Engineer: The target is a transcriptional regulator from Methylobacterium.

Target sequence: MEKELIRAGRALLGWSQEDLAQHSGVSRQIIARFENGSRQPHSANLQQLVSALRAAGVTEVRRKDGSAGVIASAEALQAARNAGGGSA

Starting binder: SEARKARIEAAIASIQGAKNLIRDFQKEFAEGKGKPKKVVFPLPNPDGGEPVLYPMLISDESAKDPDFFDRHISALSERENEARAKLAELS

Computed backbone of the complex, before any changes:
Amino acid sequence: MEKELIRAGRALLGWSQEDLAQHSGVSRQIIARFENGSRQPHSANLQQLVSALRAAGVTEVRRKDGSAGVIASAEALQAARNAGGGSA
Amino acid sequence: SEARKARIEAAIASIQGAKNLIRDFQKEFAEGKGKPKKVVFPLPNPDGGEPVLYPMLISDESAKDPDFFDRHISALSERENEARAKLAELS
């Protein structure tokens, strides 16, 4: 999953940066820097973020023409909403 | 200006790709193979800055609407036309 898709995947799940930090083990400050696109992310951090999003049911959709997006099933979105644990 | 042209061209290509992906989803639903899902396309900003996140919620209800996919394609076409107008002004 490309780094540009991390923000899209987090948004797809309805996760805050803090939620992604808790699920990935990557600090919220590092996530904010990656999403701003200001610097190349460290590869270990990128892998942790991708793994967390993938475990939550996010997949990348890609075509030969280079288009990309992220998708999640209705079931994955419901599970991620419950697991995201917004203490409301 | 060469960097500006490249940004605008990349945005147009990304929008065209998103439209093609939506057409793929439309075909899947027409063939009875489509499944409910949410899609987010990160579209490059032609003026620079953060990409725009374009969401599309495909539900059983929305997919029954014969115009659902075309409305999204039309919305992206409007964005594409705006970017093309900016590109033409740089010529």
């Amino acid at each position: 999953m490309e780094k540009e898709l991390i923000r899209a995947g987090r948004a797809l799940l309805g996760w805050s940066q803090e939620d992604l930090a808790q699920h990935s083990g990557v600090s919220r400050q590092i996530i904010a820097r990656f999403e701003n696109g200001s610097r190349q992310p460290h590869s270990a951090n990128l892998q942790q973020l991708v793994s967390a999003l993938r475990a939550a049911g996010v997949t990348e959709v890609r075509r030969k023409d280079g288009s990309a997006g992220v998708i999640a099933s209705a079931e994955a979105l419901q599970a991620a909403r419950n697991a995201g644990g917004g203490s409301a | 200006s060469e960097a500006r042209k490249a940004r605008i061209e990349a945005a147009i290509a990304s929008i065209q790709g998103a439209k093609n992906l939506i057409r793929d989803f439309q075909k899947e639903f027409a063939e009875g193979k489509g499944k409910p899902k949410k899609v987010v396309f990160p579209l490059p900003n032609p003026d620079g800055g953060e990409p725009v996140l374009y969401p599309m919620l495909i539900s059983d209800e929305s997919a029954k609407d014969p115009d659902f996919f075309d409305r999204h394609i039309s919305a992206l076409s409007e964005r594409e036309n705006e970017a093309r107008a900016k590109l033409a002004e740089l010529s």

Analyst: All structures and outcomes here are predicted by computation, not measured in experiments.

Engineer: Binder K38, in the first strand, rests against target L12 and L77 and shares a backbone hydrogen bond with A72. What does K to Q at position 38 do?

Analyst: The predicted effect is negative, and no reliable bound arrangement emerges. Glutamine may cover those leucines less well than lysine's long hydrocarbon stem.

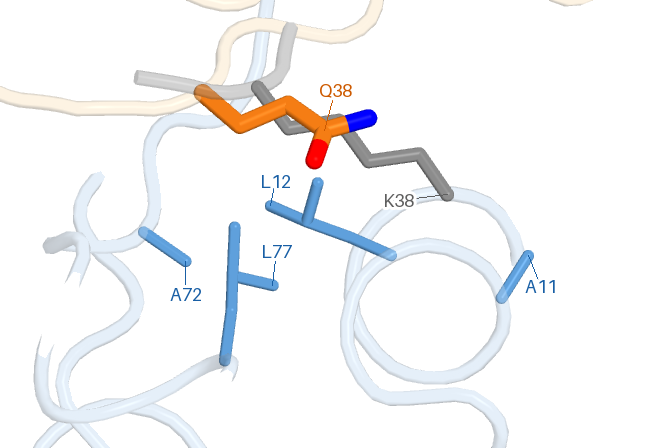
K to Q at position 38, with the old side chain gray, the new one orange, and target L12, A72 and L77 blue. These views use one predicted model apiece and draw its polar contacts as dashes; the discussion ignores those that don't recur across predictions.

Engineer: And K to P at position 38?

Analyst: A large predicted loss, with the binder's placement uncertain. Proline lacks a backbone NH, so it probably disrupts pairing with target A72.

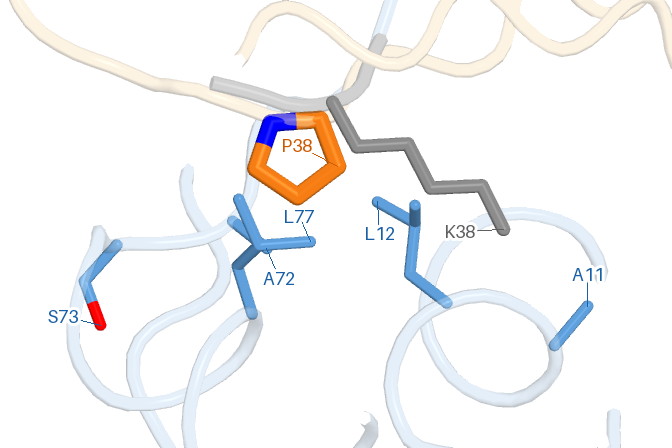
K to P at position 38, near target L12, A72 and L77.

Engineer: What about K to Y at position 38?

Analyst: The predicted effect is strongly negative, again without a dependable complex. The ring may be too bulky beside the target's leucines. K38 stays.

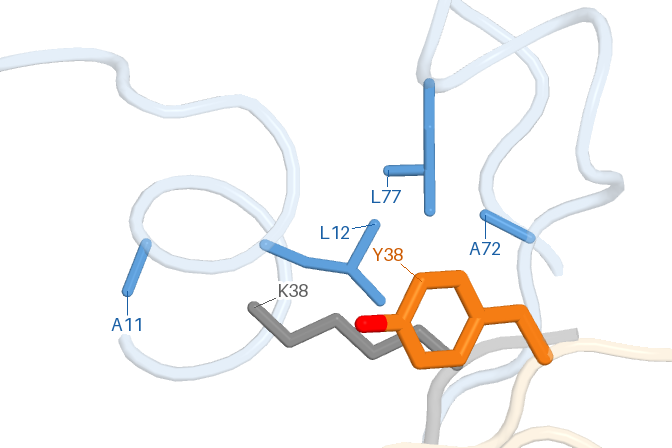
K to Y at position 38, beside target L12, A72 and L77.

Engineer: One variant combines D to E at position 24 with P to G at position 42. In the binder's first helix, D24 forms a salt bridge with target R63, while P42, in its first strand, touches target L5.

Analyst: Together they give a large predicted loss and no trustworthy contacts. Glycine might loosen the strand, but neither edit is isolated.

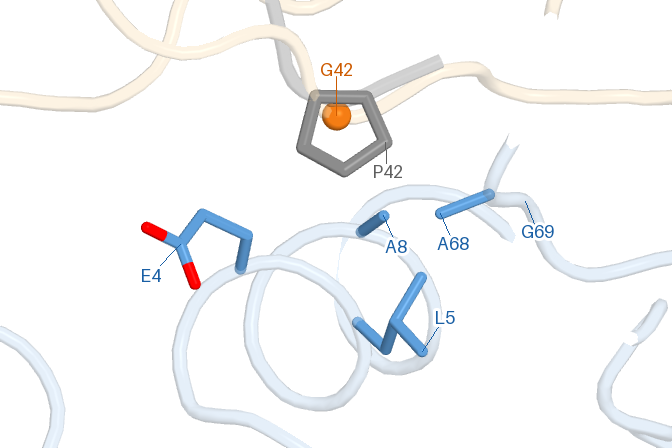
P to G at position 42, near target E4, L5 and A68.

Engineer: What happens to that salt bridge position with D to Y at position 24?

Analyst: The prediction is about level, so the reference stands. Tyrosine lies against target R63, perhaps compensating for the missing charge pair. Binder F41 gains contact with target G69, while binder N20 stops leaning on R63.

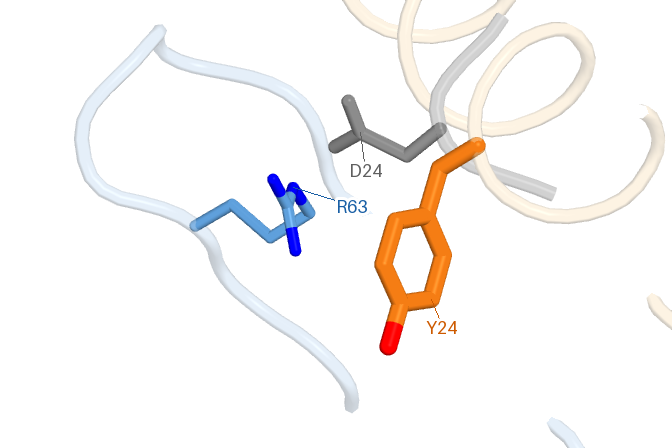
D to Y at position 24, with target R63.

Engineer: Binder L21, in the same helix, sits against target V61 and R63. How does L to M at position 21 fare?

Analyst: It brings a predicted gain and becomes the reference. Methionine keeps both contacts, and binder P42 now also meets target E4. The flexible side chain may let the partners settle closer.

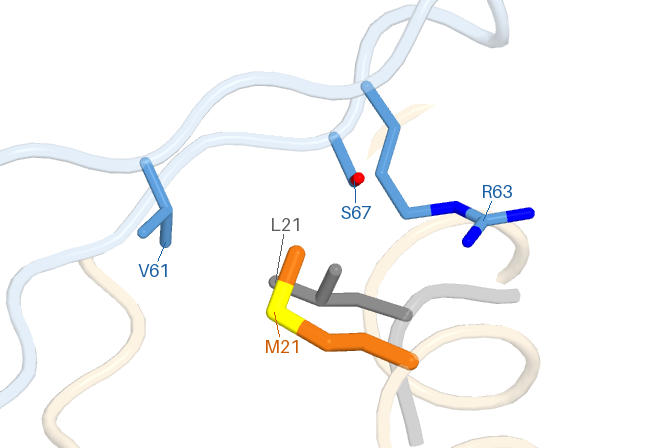
L to M at position 21, near target V61, R63 and S67.

Engineer: In the binder's second strand, L53 touches target R7 and A8. What about L to E at position 53?

Analyst: That is a predicted loss. Glutamate keeps only A8. Binder N20 also loses its hydrogen bond to target D65, and binder P51 its contact with target E4. This patch seems to prefer a nonpolar partner despite the arginine.

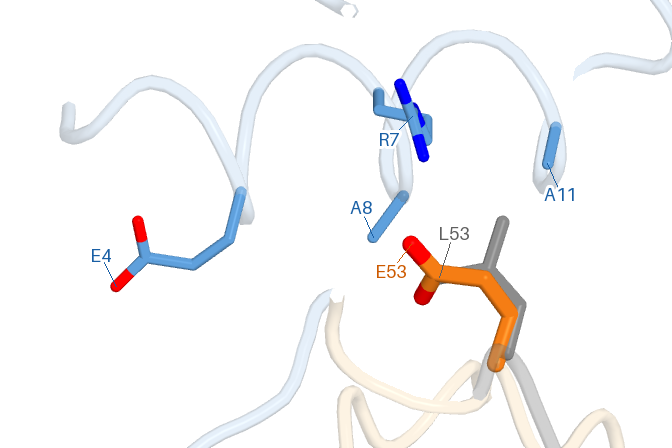
L to E at position 53, near target E4, R7 and A8.

Engineer: Binder K37, in the first strand, lies against target I71. What comes of K to V at position 37?

Analyst: The predicted effect is positive, making this the reference. Valine touches target I71 and A72, and binder M21 reaches target S67. Valine's branched, nonpolar shape probably suits both the strand and the isoleucine opposite.

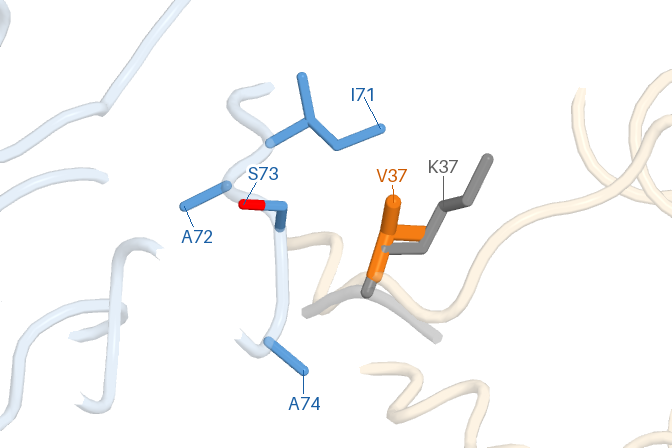
K to V at position 37, beside target I71 and A72.

Engineer: Next come F to E at position 25 and V to I at position 37 together. Binder F25, in the first helix, shares target I71 with V37.

Analyst: The predicted loss is large, and the binder cannot be placed reliably. Putting a charge against I71 is a plausible cause, though the edits cannot be separated.

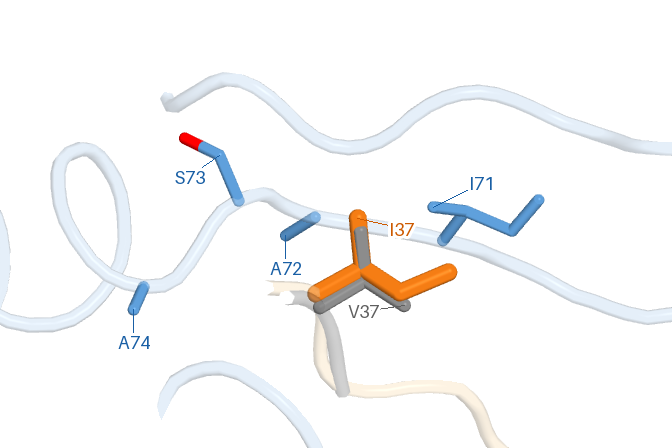
V to I at position 37, beside target I71 and A72.

Engineer: Back at the leucine touching target R7 and A8, what about L to D at position 53?

Analyst: The predicted effect is negative. Aspartate forms a salt bridge with R7, but binder P51 loses its backbone hydrogen bond to that residue. As with glutamate, charge seems a poor substitute for leucine's packing.

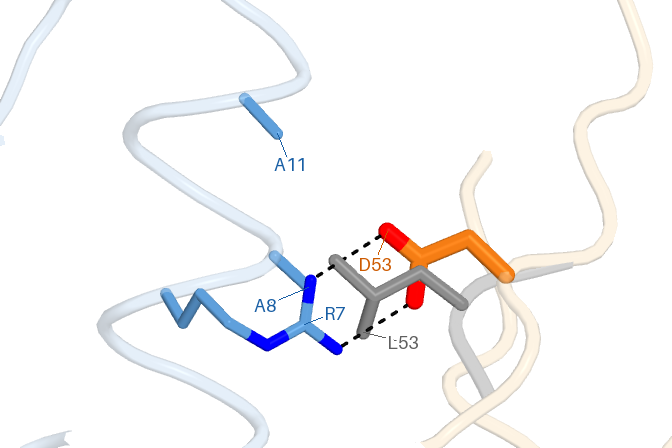
L to D at position 53, near target R7 and A8.

Engineer: Binder V39, in the first strand, also contacts target I71. Does V to I at position 39 matter?

Analyst: The predicted effect is roughly neutral, so valine stays. Isoleucine keeps I71, while binder M21, V37 and K38 lose touch with target S67, A72 and L77, respectively. Those losses apparently cost little.

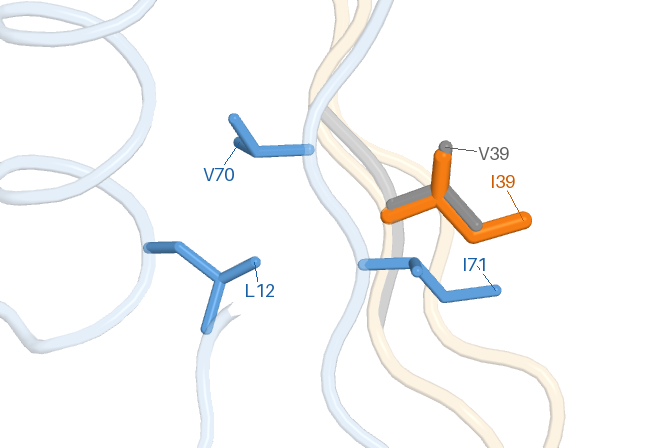
V to I at position 39, near target V70 and I71.

Engineer: And A in place of the aspartate paired with target R63, that is, D to A at position 24?

Analyst: A large predicted loss. Alanine hardly reaches R63. Since tyrosine is tolerated, the position seems to need substantial contact with the arginine, through either charge or packing.

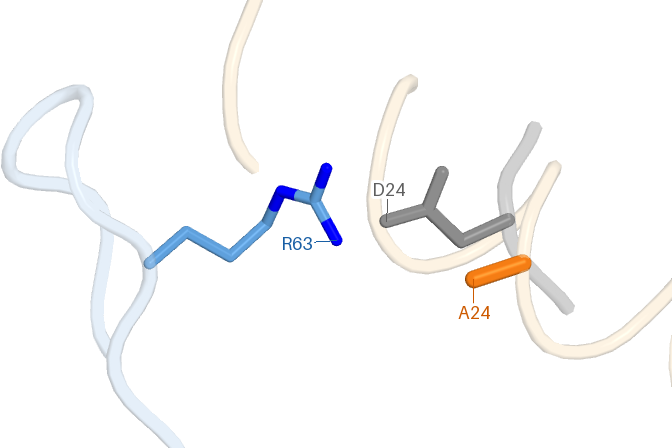
D to A at position 24, with target R63.

Engineer: Binder P36, in a loop, shares a backbone hydrogen bond with target A74. What does P to A at position 36 do?

Analyst: Little changes in the prediction, and proline is retained. Alanine only grazes target S73 and A74, suggesting that this bond is dispensable.

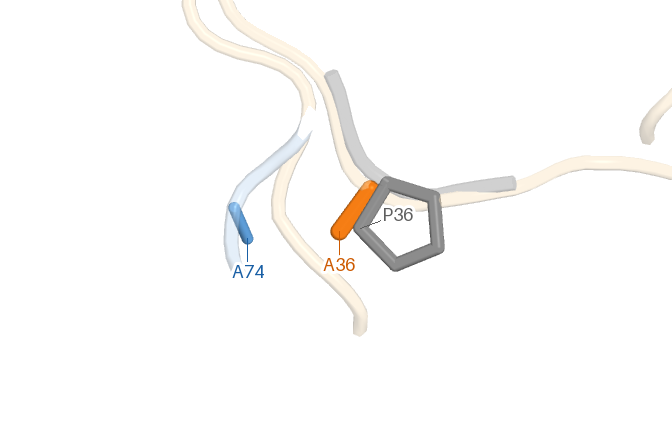
P to A at position 36, with target A74.

Engineer: Binder P42 currently rests on target E4 and L5. How about P to V at position 42?

Analyst: A large predicted gain, giving a new reference. Valine touches target E4 and G69 and forms a backbone hydrogen bond with A68, probably because it supplies the NH that proline lacks, extending the strand pairing. Binder V40 adds packing against target V70, although binder N20, M21 and V37 give up contacts with target R63, S67 and A72, respectively.

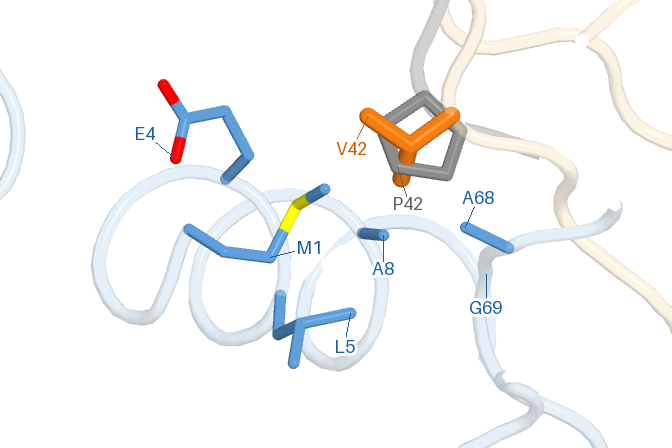
P to V at position 42, near target E4, A68 and G69.

Engineer: Binder V37 now lies against target I71 and S73. What follows from V to Y at position 37?

Analyst: The predicted effect is strongly negative, leaving no credible bound arrangement. The ring may crowd the paired strands.

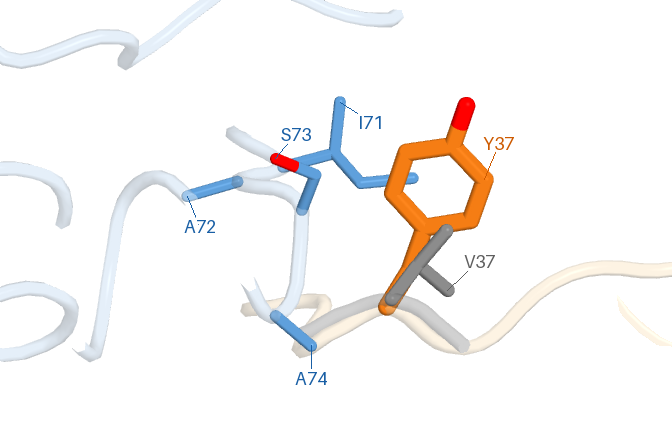
V to Y at position 37, beside target I71 and S73.

Engineer: In that binder strand, V40 nestles against target A8, L12 and V70 and bonds to V70's backbone. What about V to Y at position 40?

Analyst: It gives a large predicted loss. The backbone bond survives, but tyrosine packs against target A11 and L12, leaving A8 and V70. Binder V42 loses target G69, and binder L53 loses target R7. The space is probably too small for a ring.

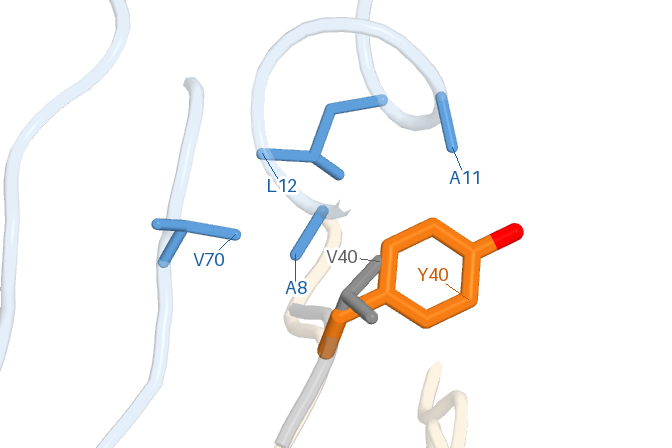
V to Y at position 40, among target A8, A11, L12 and V70.

Engineer: Another variant pairs D to E at position 24 with N to D at position 45. Binder D24 has its salt bridge to target R63, while N45, in a binder loop, has no persistent target contact.

Analyst: The predicted effect is positive, and both edits are kept. E24 preserves the salt bridge, and D45 finds no lasting partner. The contacts do not explain the gain, and neither edit can take sole credit. It does suggest that glycine was the trouble in the earlier variant containing E24.

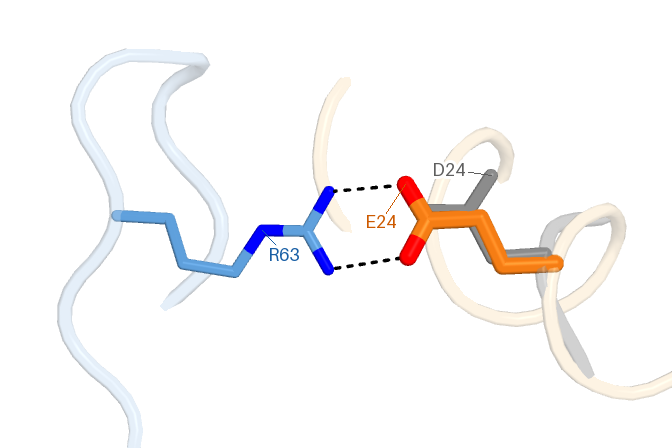
D to E at position 24, with target R63.

Engineer: Which design is best overall?

Analyst: The one carrying M21, E24, V37, V42 and D45, a large predicted gain over the start, with a confidently modelled interface.

Its sequence: SEARKARIEAAIASIQGAKNMIREFQKEFAEGKGKPVKVVFVLPDPDGGEPVLYPMLISDESAKDPDFFDRHISALSERENEARAKLAELS

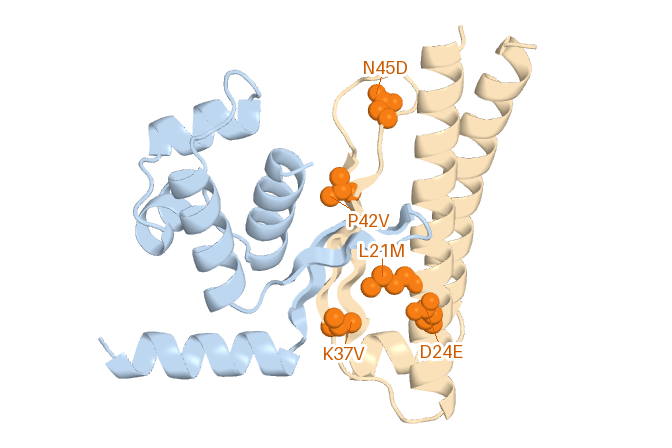
The final complex, with the target pale blue, the binder pale orange, and side chains that differ from the start as orange spheres.

Engineer: So what does this target want from a binder?

Analyst: The predictions favor a strand whose positions 38, 40 and 42 pair with the backbone of target A72, V70 and A68. They prefer lysine at 38, compact valines at 37, 40 and 42, and valine or isoleucine at 39.

On the binder's helix, they favor methionine at 21 against target V61 and R63, and a side chain at 24 that engages R63 by salt bridge or packing. Binder F25 covers target I71, though its contribution is not isolated, and leucine at 53 suits target R7 and A8.

They disfavor proline at 38 or 42, glutamine at 38, tyrosine at 37, 38 or 40, alanine at 24, and acidic residues at 53.